# Mutating a nanobody against a CULT domain-containing protein

Target, a CULT domain-containing protein from jawed vertebrates: MWLVLVPLLLLPVSRLSGQNASQDSPDELLLCRSCGLEVAASRDLRFVASALALAQRNDTVIGERRVPVQLFQNPQGLRFQVLTFKRAAVHRHWPAEEQFSWFPGHSWAVATCPRCHSHLGWSFQPNVWPRHVTDEEFEESEETFVALIIDRLLQENFAATLLLVPKSYRS

Starting nanobody, numbered sequentially rather than by an antibody scheme: QVQLQESGGGLVQPGGSLRLSCAASGTLGIFSFLGWYRQAPGKERELVASITGSGGTKYAESVEGRFTISRDNVKNTLYLQMNSLKPEDTAMYYCRDPLTESWGQGTQVTVSS

Backbone model:
Amino acid sequence: MWLVLVPLLLLPVSRLSGQNASQDSPDELLLCRSCGLEVAASRDLRFVASALALAQRNDTVIGERRVPVQLFQNPQGLRFQVLTFKRAAVHRHWPAEEQFSWFPGHSWAVATCPRCHSHLGWSFQPNVWPRHVTDEEFEESEETFVALIIDRLLQENFAATLLLVPKSYRS
Amino acid sequence: QVQLQESGGGLVQPGGSLRLSCAASGTLGIFSFLGWYRQAPGKERELVASITGSGGTKYAESVEGRFTISRDNVKNTLYLQMNSLKPEDTAMYYCRDPLTESWGQGTQVTVSS
Repeated sequence: MWLVLVPLLLLPVSRLSGQNASQDSPDELLLCRSCGLEVAASRDLRFVASALALAQRNDTVIGERRVPVQLFQNPQGLRFQVLTFKRAAVHRHWPAEEQFSWFPGHSWAVATCPRCHSHLGWSFQPNVWPRHVTDEEFEESEETFVALIIDRLLQENFAATLLLVPKSYRS
Repeated sequence: QVQLQESGGGLVQPGGSLRLSCAASGTLGIFSFLGWYRQAPGKERELVASITGSGGTKYAESVEGRFTISRDNVKNTLYLQMNSLKPEDTAMYYCRDPLTESWGQGTQVTVSS
């Protein structure tokens, strides 16, 4: 990938490209807040708008990108701020369910951290798909995405400013 | 908020059966993904079985055909029927609703000859 930029004066091509290793890494890593496992990267952010969102915030910065965050509420009244990604390294729990989906036309399955099992969000696939699919089928499609709960993630740069990686929590 | 309490563990011989129960303090709805997890000494915790609110089930390969997960929405209780138990099934067993981020105390299952 590459970024080219010149407006600085001229964005060296590499400012917007990877040629000159600009200090702006195109990928900010997103970690499971509970155990530190890498579960997503900023390069995989993909905004999926939903009319069912209660609100949208545009003040969140991941890496150097301003990204929209959507607020949803489930039928139990719990609220979640989510970012949507075209892919994430999560364990998906099929079968997918259509009822109460936050994204019309898509069915959801719970997504958890593969290491510590923390609930990180939900994967979404088209309603017309079988309720069980393989990880490969899910990951190869451009019609699928993963919503991750922002407060259950930790940006790698923010984690690097902390003294230690958060302890793993096990009962 | 749903809180979960495990029971039903114990010591059993290989080939035996146990039924674990998980009592919920709140209403279990269709959007609840409930699961049984286990952790053997020195191993990572693994998902054993899961059930969605609509009744869809999934099992780890190591227990498929031997274990059955079920839920009773009237009693707000999740069950794990464990048959044909093997020493490899020895572990602390936990039920969980991942939405709530909490783990219970667990219930110990020990299978020994």

Nothing here is measured; every structure and outcome is a computed prediction.

Round 1. The binder's mutations are Gly29 to Asn, Thr52 to Gly and Gly56 to Ser. Gly29 has no lasting contact, Thr52 hydrogen-bonds to target Glu97, and Gly56 grazes target Pro95. The set is expected to leave binding about the same, so the starting design remains the reference. Asn29 hydrogen-bonds to target Gln76 and Ser56 rests on Pro95, perhaps offsetting the bond lost at position 52.

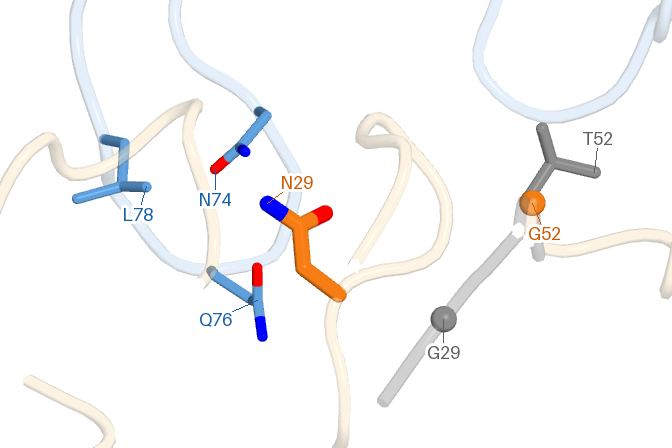
Gly29 to Asn and Thr52 to Gly near target Asn74, Gln76 and Leu78, with old side chains gray, new ones orange and target residues blue. In every panel, a dashed line is a polar contact in that particular model; some don't hold up in repeat predictions, and the text doesn't count them.

Round 2. Next come Phe31 to Val, Gly56 to Arg and Leu99 to Phe. Phe31 lies against target Pro75, Gln76, Phe100 and Trp108, Gly56 skims target Pro95, and Leu99 meets target Phe80 and His119, its backbone bonding to Arg152. Predicted binding falls far below the reference. No reliable pose emerges. Valine may be too small to replace the buried ring, though either enlargement could also be responsible.

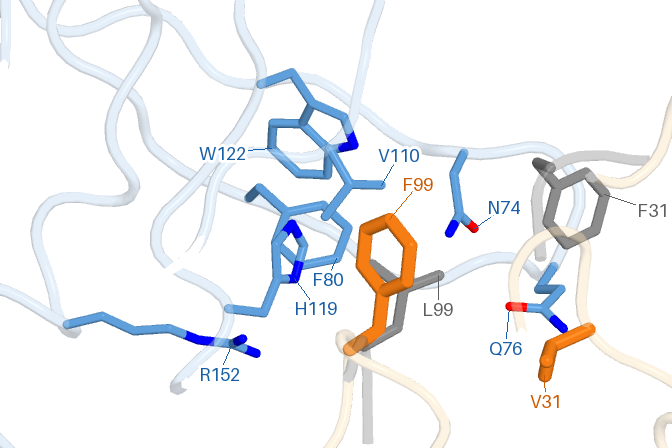
Leu99 to Phe and Phe31 to Val, overlaid on the reference pose near target Gln76, Phe80 and His119.

Round 3. Ile30 to Pro alters the residue touching target Phe100, and Thr52 to Val removes the hydroxyl bonding to target Glu97. If both go in, the prediction is a severe impairment. The model cannot place the binder with confidence. Proline may distort CDR1, and valine keeps threonine's bulk without its polarity.

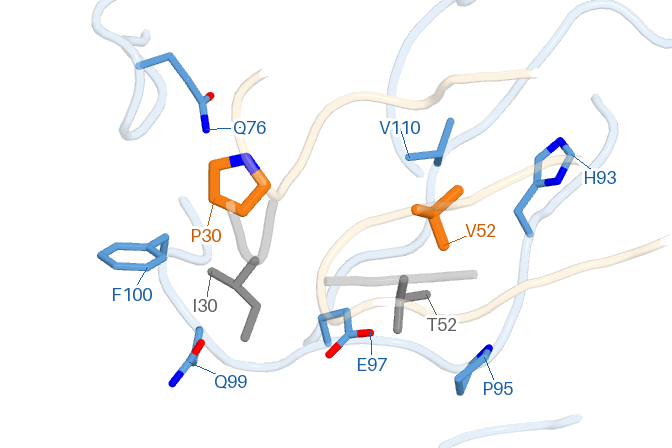
Ile30 to Pro and Thr52 to Val near target His93, Glu97 and Phe100.

Round 4. This pair is Ile30 to Tyr and Phe33 to Leu. Ile30 contacts target Phe100, while Phe33 covers target His93 and Val110. For predicted binding, the pair is highly beneficial and becomes the reference. Tyr30 reaches target Phe100 and Trp108 and hydrogen-bonds to Glu97, while Leu33 keeps only His93. The binder's Pro98 gains a backbone bond to target Arg152, and its Leu99 reaches target Trp122. Tyrosine plausibly suits a patch that mixes aromatic and acidic groups, but neither mutation is tested alone.

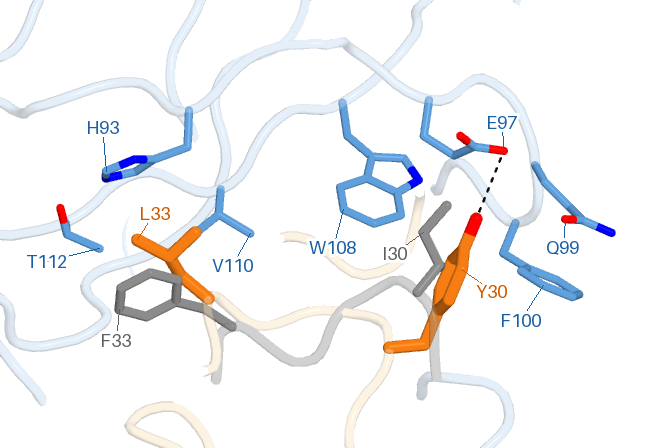
Ile30 to Tyr and Phe33 to Leu among target His93, Glu97, Phe100 and Trp108.

Round 5. The binder receives Leu28 to Gln, Ser32 to Phe and Leu99 to Lys. Leu28 brushes target Gln76, Ser32 brushes target Val110 and His119, and Leu99 nestles against target Phe80, His119 and Trp122, its backbone bonding to Arg152. The computed outcome is a steep decline, with no trustworthy pose. Lysine would bring positive charge near Arg152, and Phe32 may simply not fit.

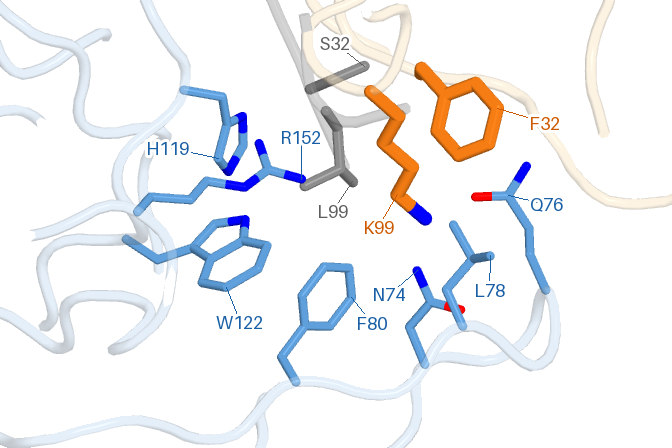
Leu99 to Lys and Ser32 to Phe, overlaid on the reference pose near target Phe80, His119 and Arg152.

Round 6. Here we have Ser32 to Asn, Leu33 to Phe and Ser54 to Gly. Ser32 sits at the edge of target Val110 and His119, Leu33 touches target His93, and Ser54 touches target Glu97. These are expected to weaken the complex greatly, and the pose is unresolved. Phe33 is compatible with the starting pose, so crowding at 32 or losing the hydroxyl at 54 seems more suspect.

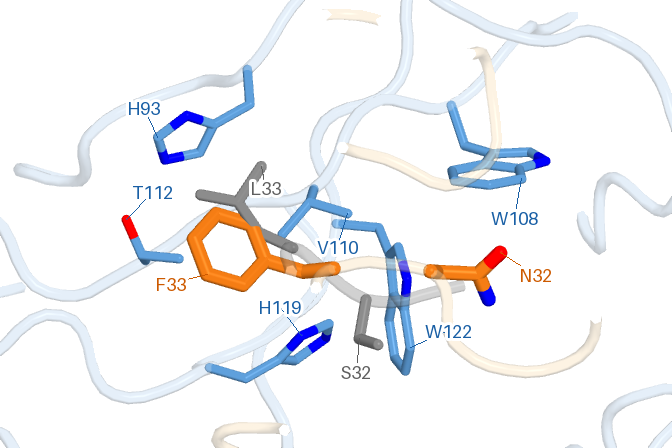
Leu33 to Phe and Ser32 to Asn, overlaid on the reference pose near target His93, Val110 and His119.

Round 7. Leu33 to Phe now comes with Thr52 to Val. Leu33 rests on target His93, and Thr52 only skims target His93, Trp94 and Pro95. Modelled binding is sharply down against the reference. Phe33 contacts His93 and target Thr112, Val52 also meets His93, and the binder's Ser54 bonds to the Pro95 backbone. These contacts do not explain the drop.

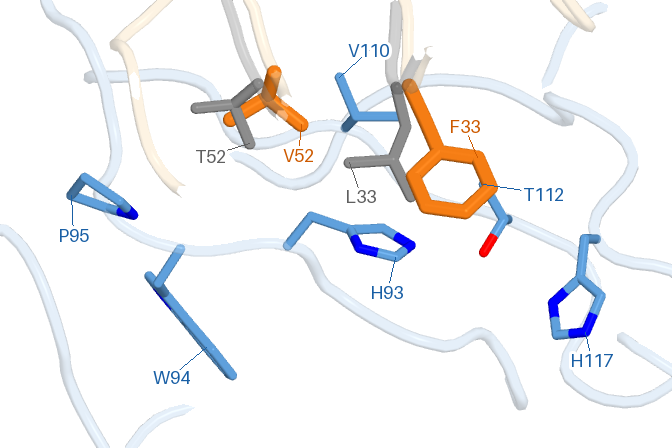
Leu33 to Phe and Thr52 to Val near target His93, Pro95 and Thr112.

Round 8. Thr52 to Val is paired with Pro98 to Phe in CDR3. Thr52 lightly contacts target His93, Trp94 and Pro95, while Pro98 touches target His119 and makes a backbone bond to Arg152. If both are introduced, the predicted verdict is impairment. Val52 settles against His93 and target Val110, but Phe98 lies on target His117, without the His119 contact or Arg152 bond. That loss may matter, though Val52 has also accompanied a decline each time.

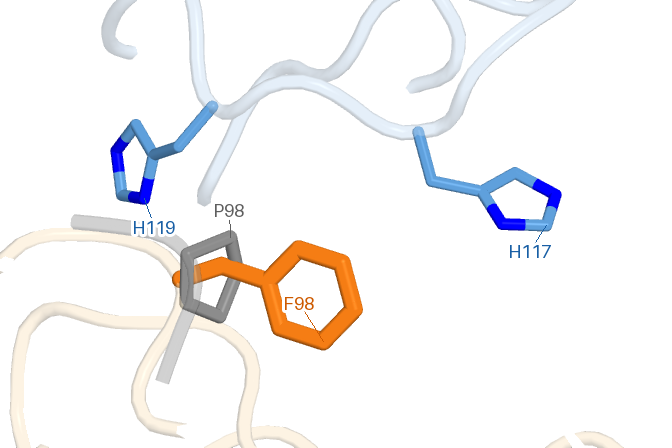
Pro98 to Phe beside target His117 and His119.

Round 9. Leu99 to Ala and Thr100 to Ala trim CDR3. Leu99 contacts target Phe80, His119 and Trp122 and bonds to Arg152 through its backbone, while Thr100 grazes target Leu78. For predicted binding, the trimming is about neutral, and the reference stays. Ala99 retains His119 and the Arg152 bond, and Ala100 still grazes Leu78. Leucine's bulk looks dispensable, although new contacts, including the binder's Phe31 with target Trp102, may compensate.

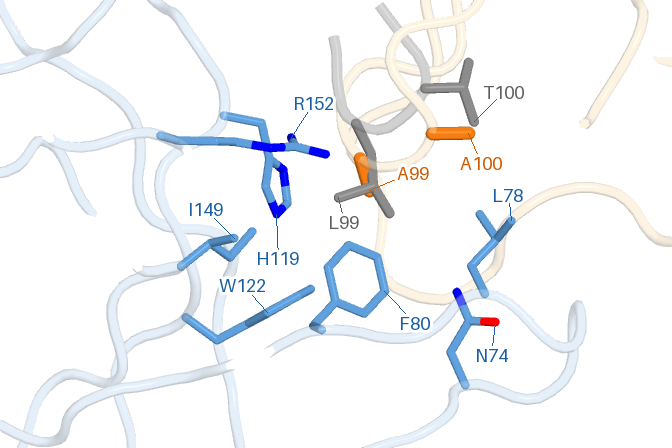
Leu99 to Ala and Thr100 to Ala near target Leu78, His119 and Arg152.

Round 10. The mutations are Leu33 to Phe, Pro98 to Phe and Leu99 to Asn. Leu33 touches target His93. Pro98 and Leu99 both meet target His119 and bond to Arg152 through their backbones, with Leu99 also reaching Phe80 and Trp122. The computed outcome is an improvement, making this the reference. Phe33 now spans target Val110, Thr112 and His119, Phe98 rests on His119, Asn99 hydrogen-bonds to it, and both backbone bonds survive. The binder's Tyr30 loses its bond to target Glu97 and its contact with Trp108, but gains Gln99. Both phenylalanines appeared in weaker designs, so context seems important: a histidine ring can take both aromatic and polar partners, and this combination supplies them.

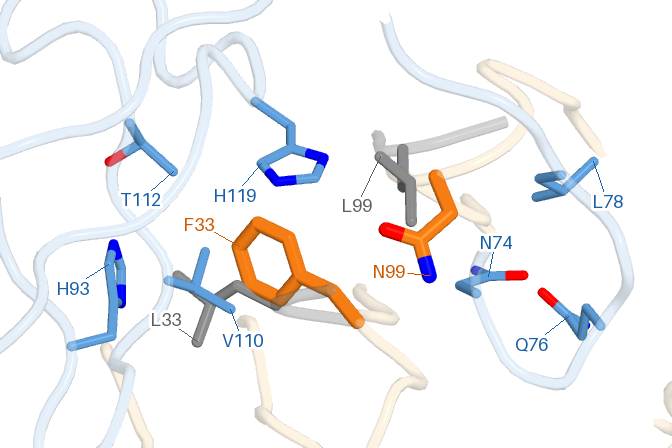
Leu99 to Asn and Leu33 to Phe near target Val110, Thr112 and His119.

Round 11. Tyr30 to Gln replaces the ring lying along target Glu97, Gln99 and Phe100, and Asp97 to Ala changes a binder residue just within reach of target Gln76. The pair is expected to weaken the complex substantially. With no dependable pose, I can only infer that glutamine covers Phe100 poorly, or that Asp97 helps shape CDR3.

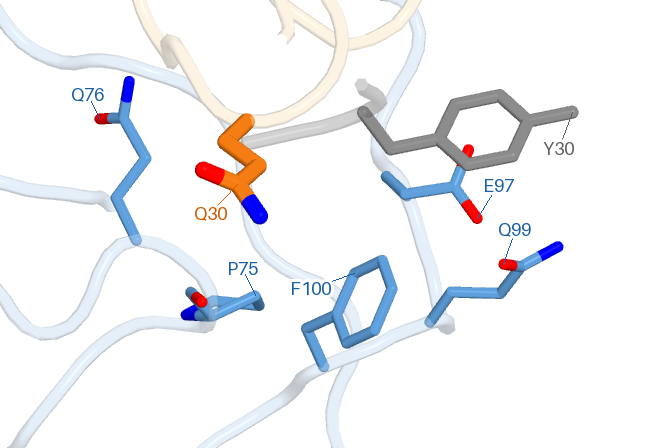
Tyr30 to Gln, overlaid on the reference pose near target Glu97, Gln99 and Phe100.

Round 12. This set is Tyr30 to Pro, Thr52 to Ser and Ser54 to Ile. Tyr30 contacts target Glu97, Gln99 and Phe100, Thr52 now leans on target His93 and Val110, and Ser54 touches target Pro95 and hydrogen-bonds to Glu97. Predicted binding is far below the reference, with no convincing placement. Proline gives up the aromatic surface and isoleucine cannot make serine's bond, so either could be costly.

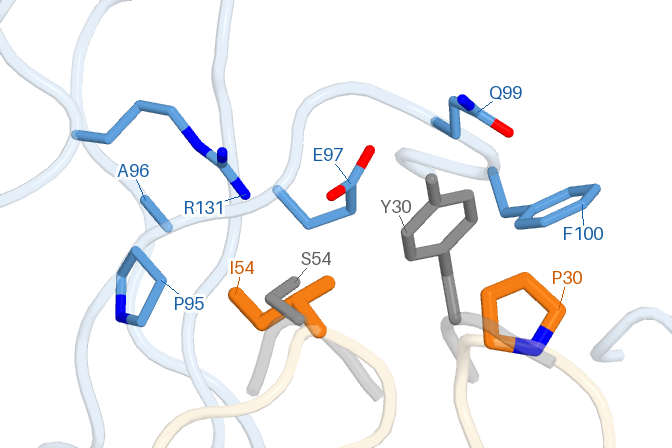
Ser54 to Ile and Tyr30 to Pro, overlaid on the reference pose near target Pro95, Glu97 and Phe100.

Round 13. Ser54 to Asp and Lys58 to Leu both change CDR2, where Ser54 bonds to target Glu97 and Lys58 lies against target His117. If both are made, the forecast is major impairment, and the pose is uncertain. Aspartate would put like charges together at Glu97, a plausible cause that cannot be separated from losing the lysine.

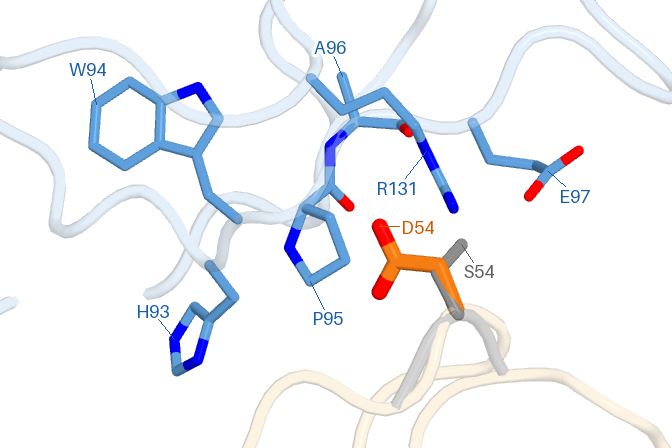
Ser54 to Asp, overlaid on the reference pose near target Pro95, Glu97 and Arg131.

Round 14. Now take Phe31 to Tyr, Thr52 to Asp and Lys58 to Trp. Phe31 sits on target Pro75 and Gln76, Thr52 on target His93 and Val110, and Lys58 on target His117. For modelled binding, the trio is very harmful, leaving no credible pose. Burying aspartate beside Val110 is probably unfavorable, and the added hydroxyl or indole may lack room.

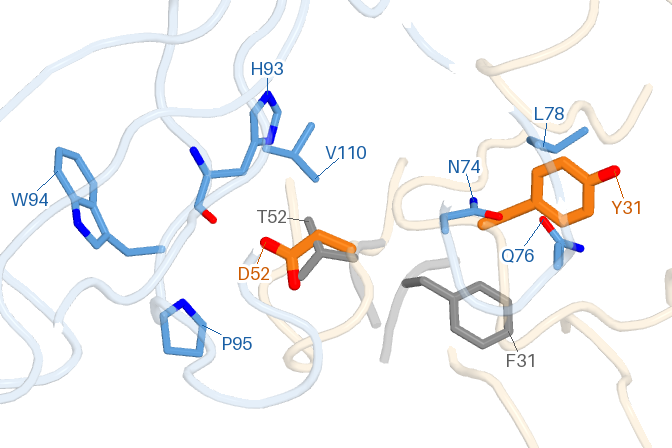
Phe31 to Tyr and Thr52 to Asp, overlaid on the reference pose near target Gln76, His93 and Val110.

Round 15. The binder takes Thr27 to Trp, Thr52 to Arg and Lys58 to Arg. Thr27 brushes target Gln76, Thr52 meets target His93 and Val110, and Lys58 meets target His117. The predicted outcome is a large decline, and the model finds no firm arrangement. All three side chains grow, and arginine seems especially hard to fit into threonine's space.

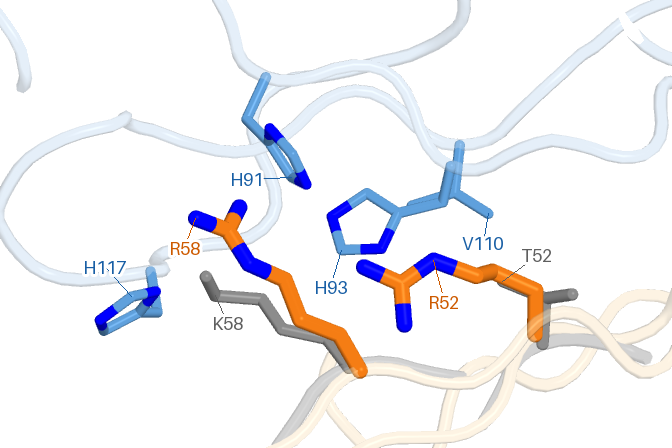
Thr52 to Arg and Lys58 to Arg, overlaid on the reference pose near target His93, Val110 and His117.

Round 16. Ser50 to Gly and Gly55 to Ser are small CDR2 mutations. Ser50 just reaches target His93, and Gly55 has no persistent target contact. They are expected to weaken the complex drastically, and no pose is well supported. Contacts offer little explanation; moving a glycine may change the loop's shape.

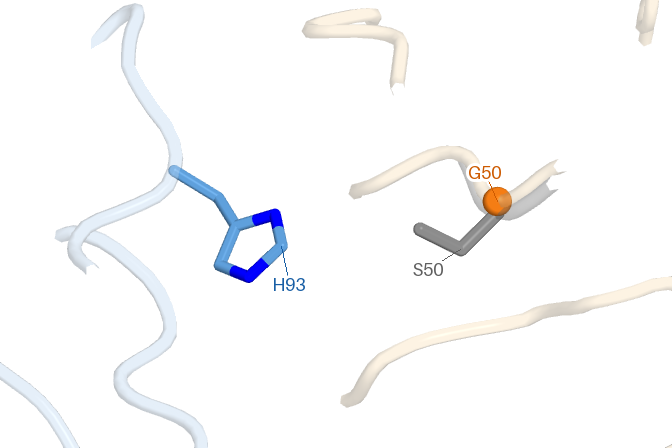
Ser50 to Gly, overlaid on the reference pose beside target His93.

The best design is the one from round 10, with a confidently modelled interface and predicted binding far better than the start. It carries Ile30 to Tyr, Pro98 to Phe and Leu99 to Asn, with position 33 back at Phe.

Final sequence: QVQLQESGGGLVQPGGSLRLSCAASGTLGYFSFLGWYRQAPGKERELVASITGSGGTKYAESVEGRFTISRDNVKNTLYLQMNSLKPEDTAMYYCRDFNTESWGQGTQVTVSS

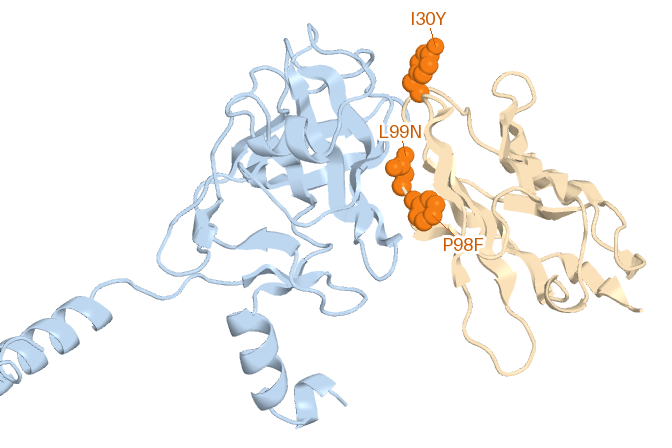
The final complex, with the target pale blue, the binder pale orange and side chains that differ from the start as orange spheres.

The predictions favor aromatic residues in the binder's CDR1: Tyr30 along target Glu97, Gln99 and Phe100, and Phe31 against target Pro75 and Gln76. Around target His119, they favor the binder's Phe33 and Phe98 together with the small, polar Asn99, keeping the backbone at 98 and 99 bonded to target Arg152. In CDR2, they favor retaining Thr52 by target His93 and Val110, Ser54 as a hydrogen-bond donor to target Glu97, and Lys58 by target His117.

The things to avoid are less certain, because mutations always come in groups. On the binder, the predictions disfavor proline or glutamine at 30, replacing Phe31, enlarging Ser32, valine or a charge at 52, losing the hydroxyl at 54, phenylalanine or lysine at 99, and swapping Ser50 and Gly55.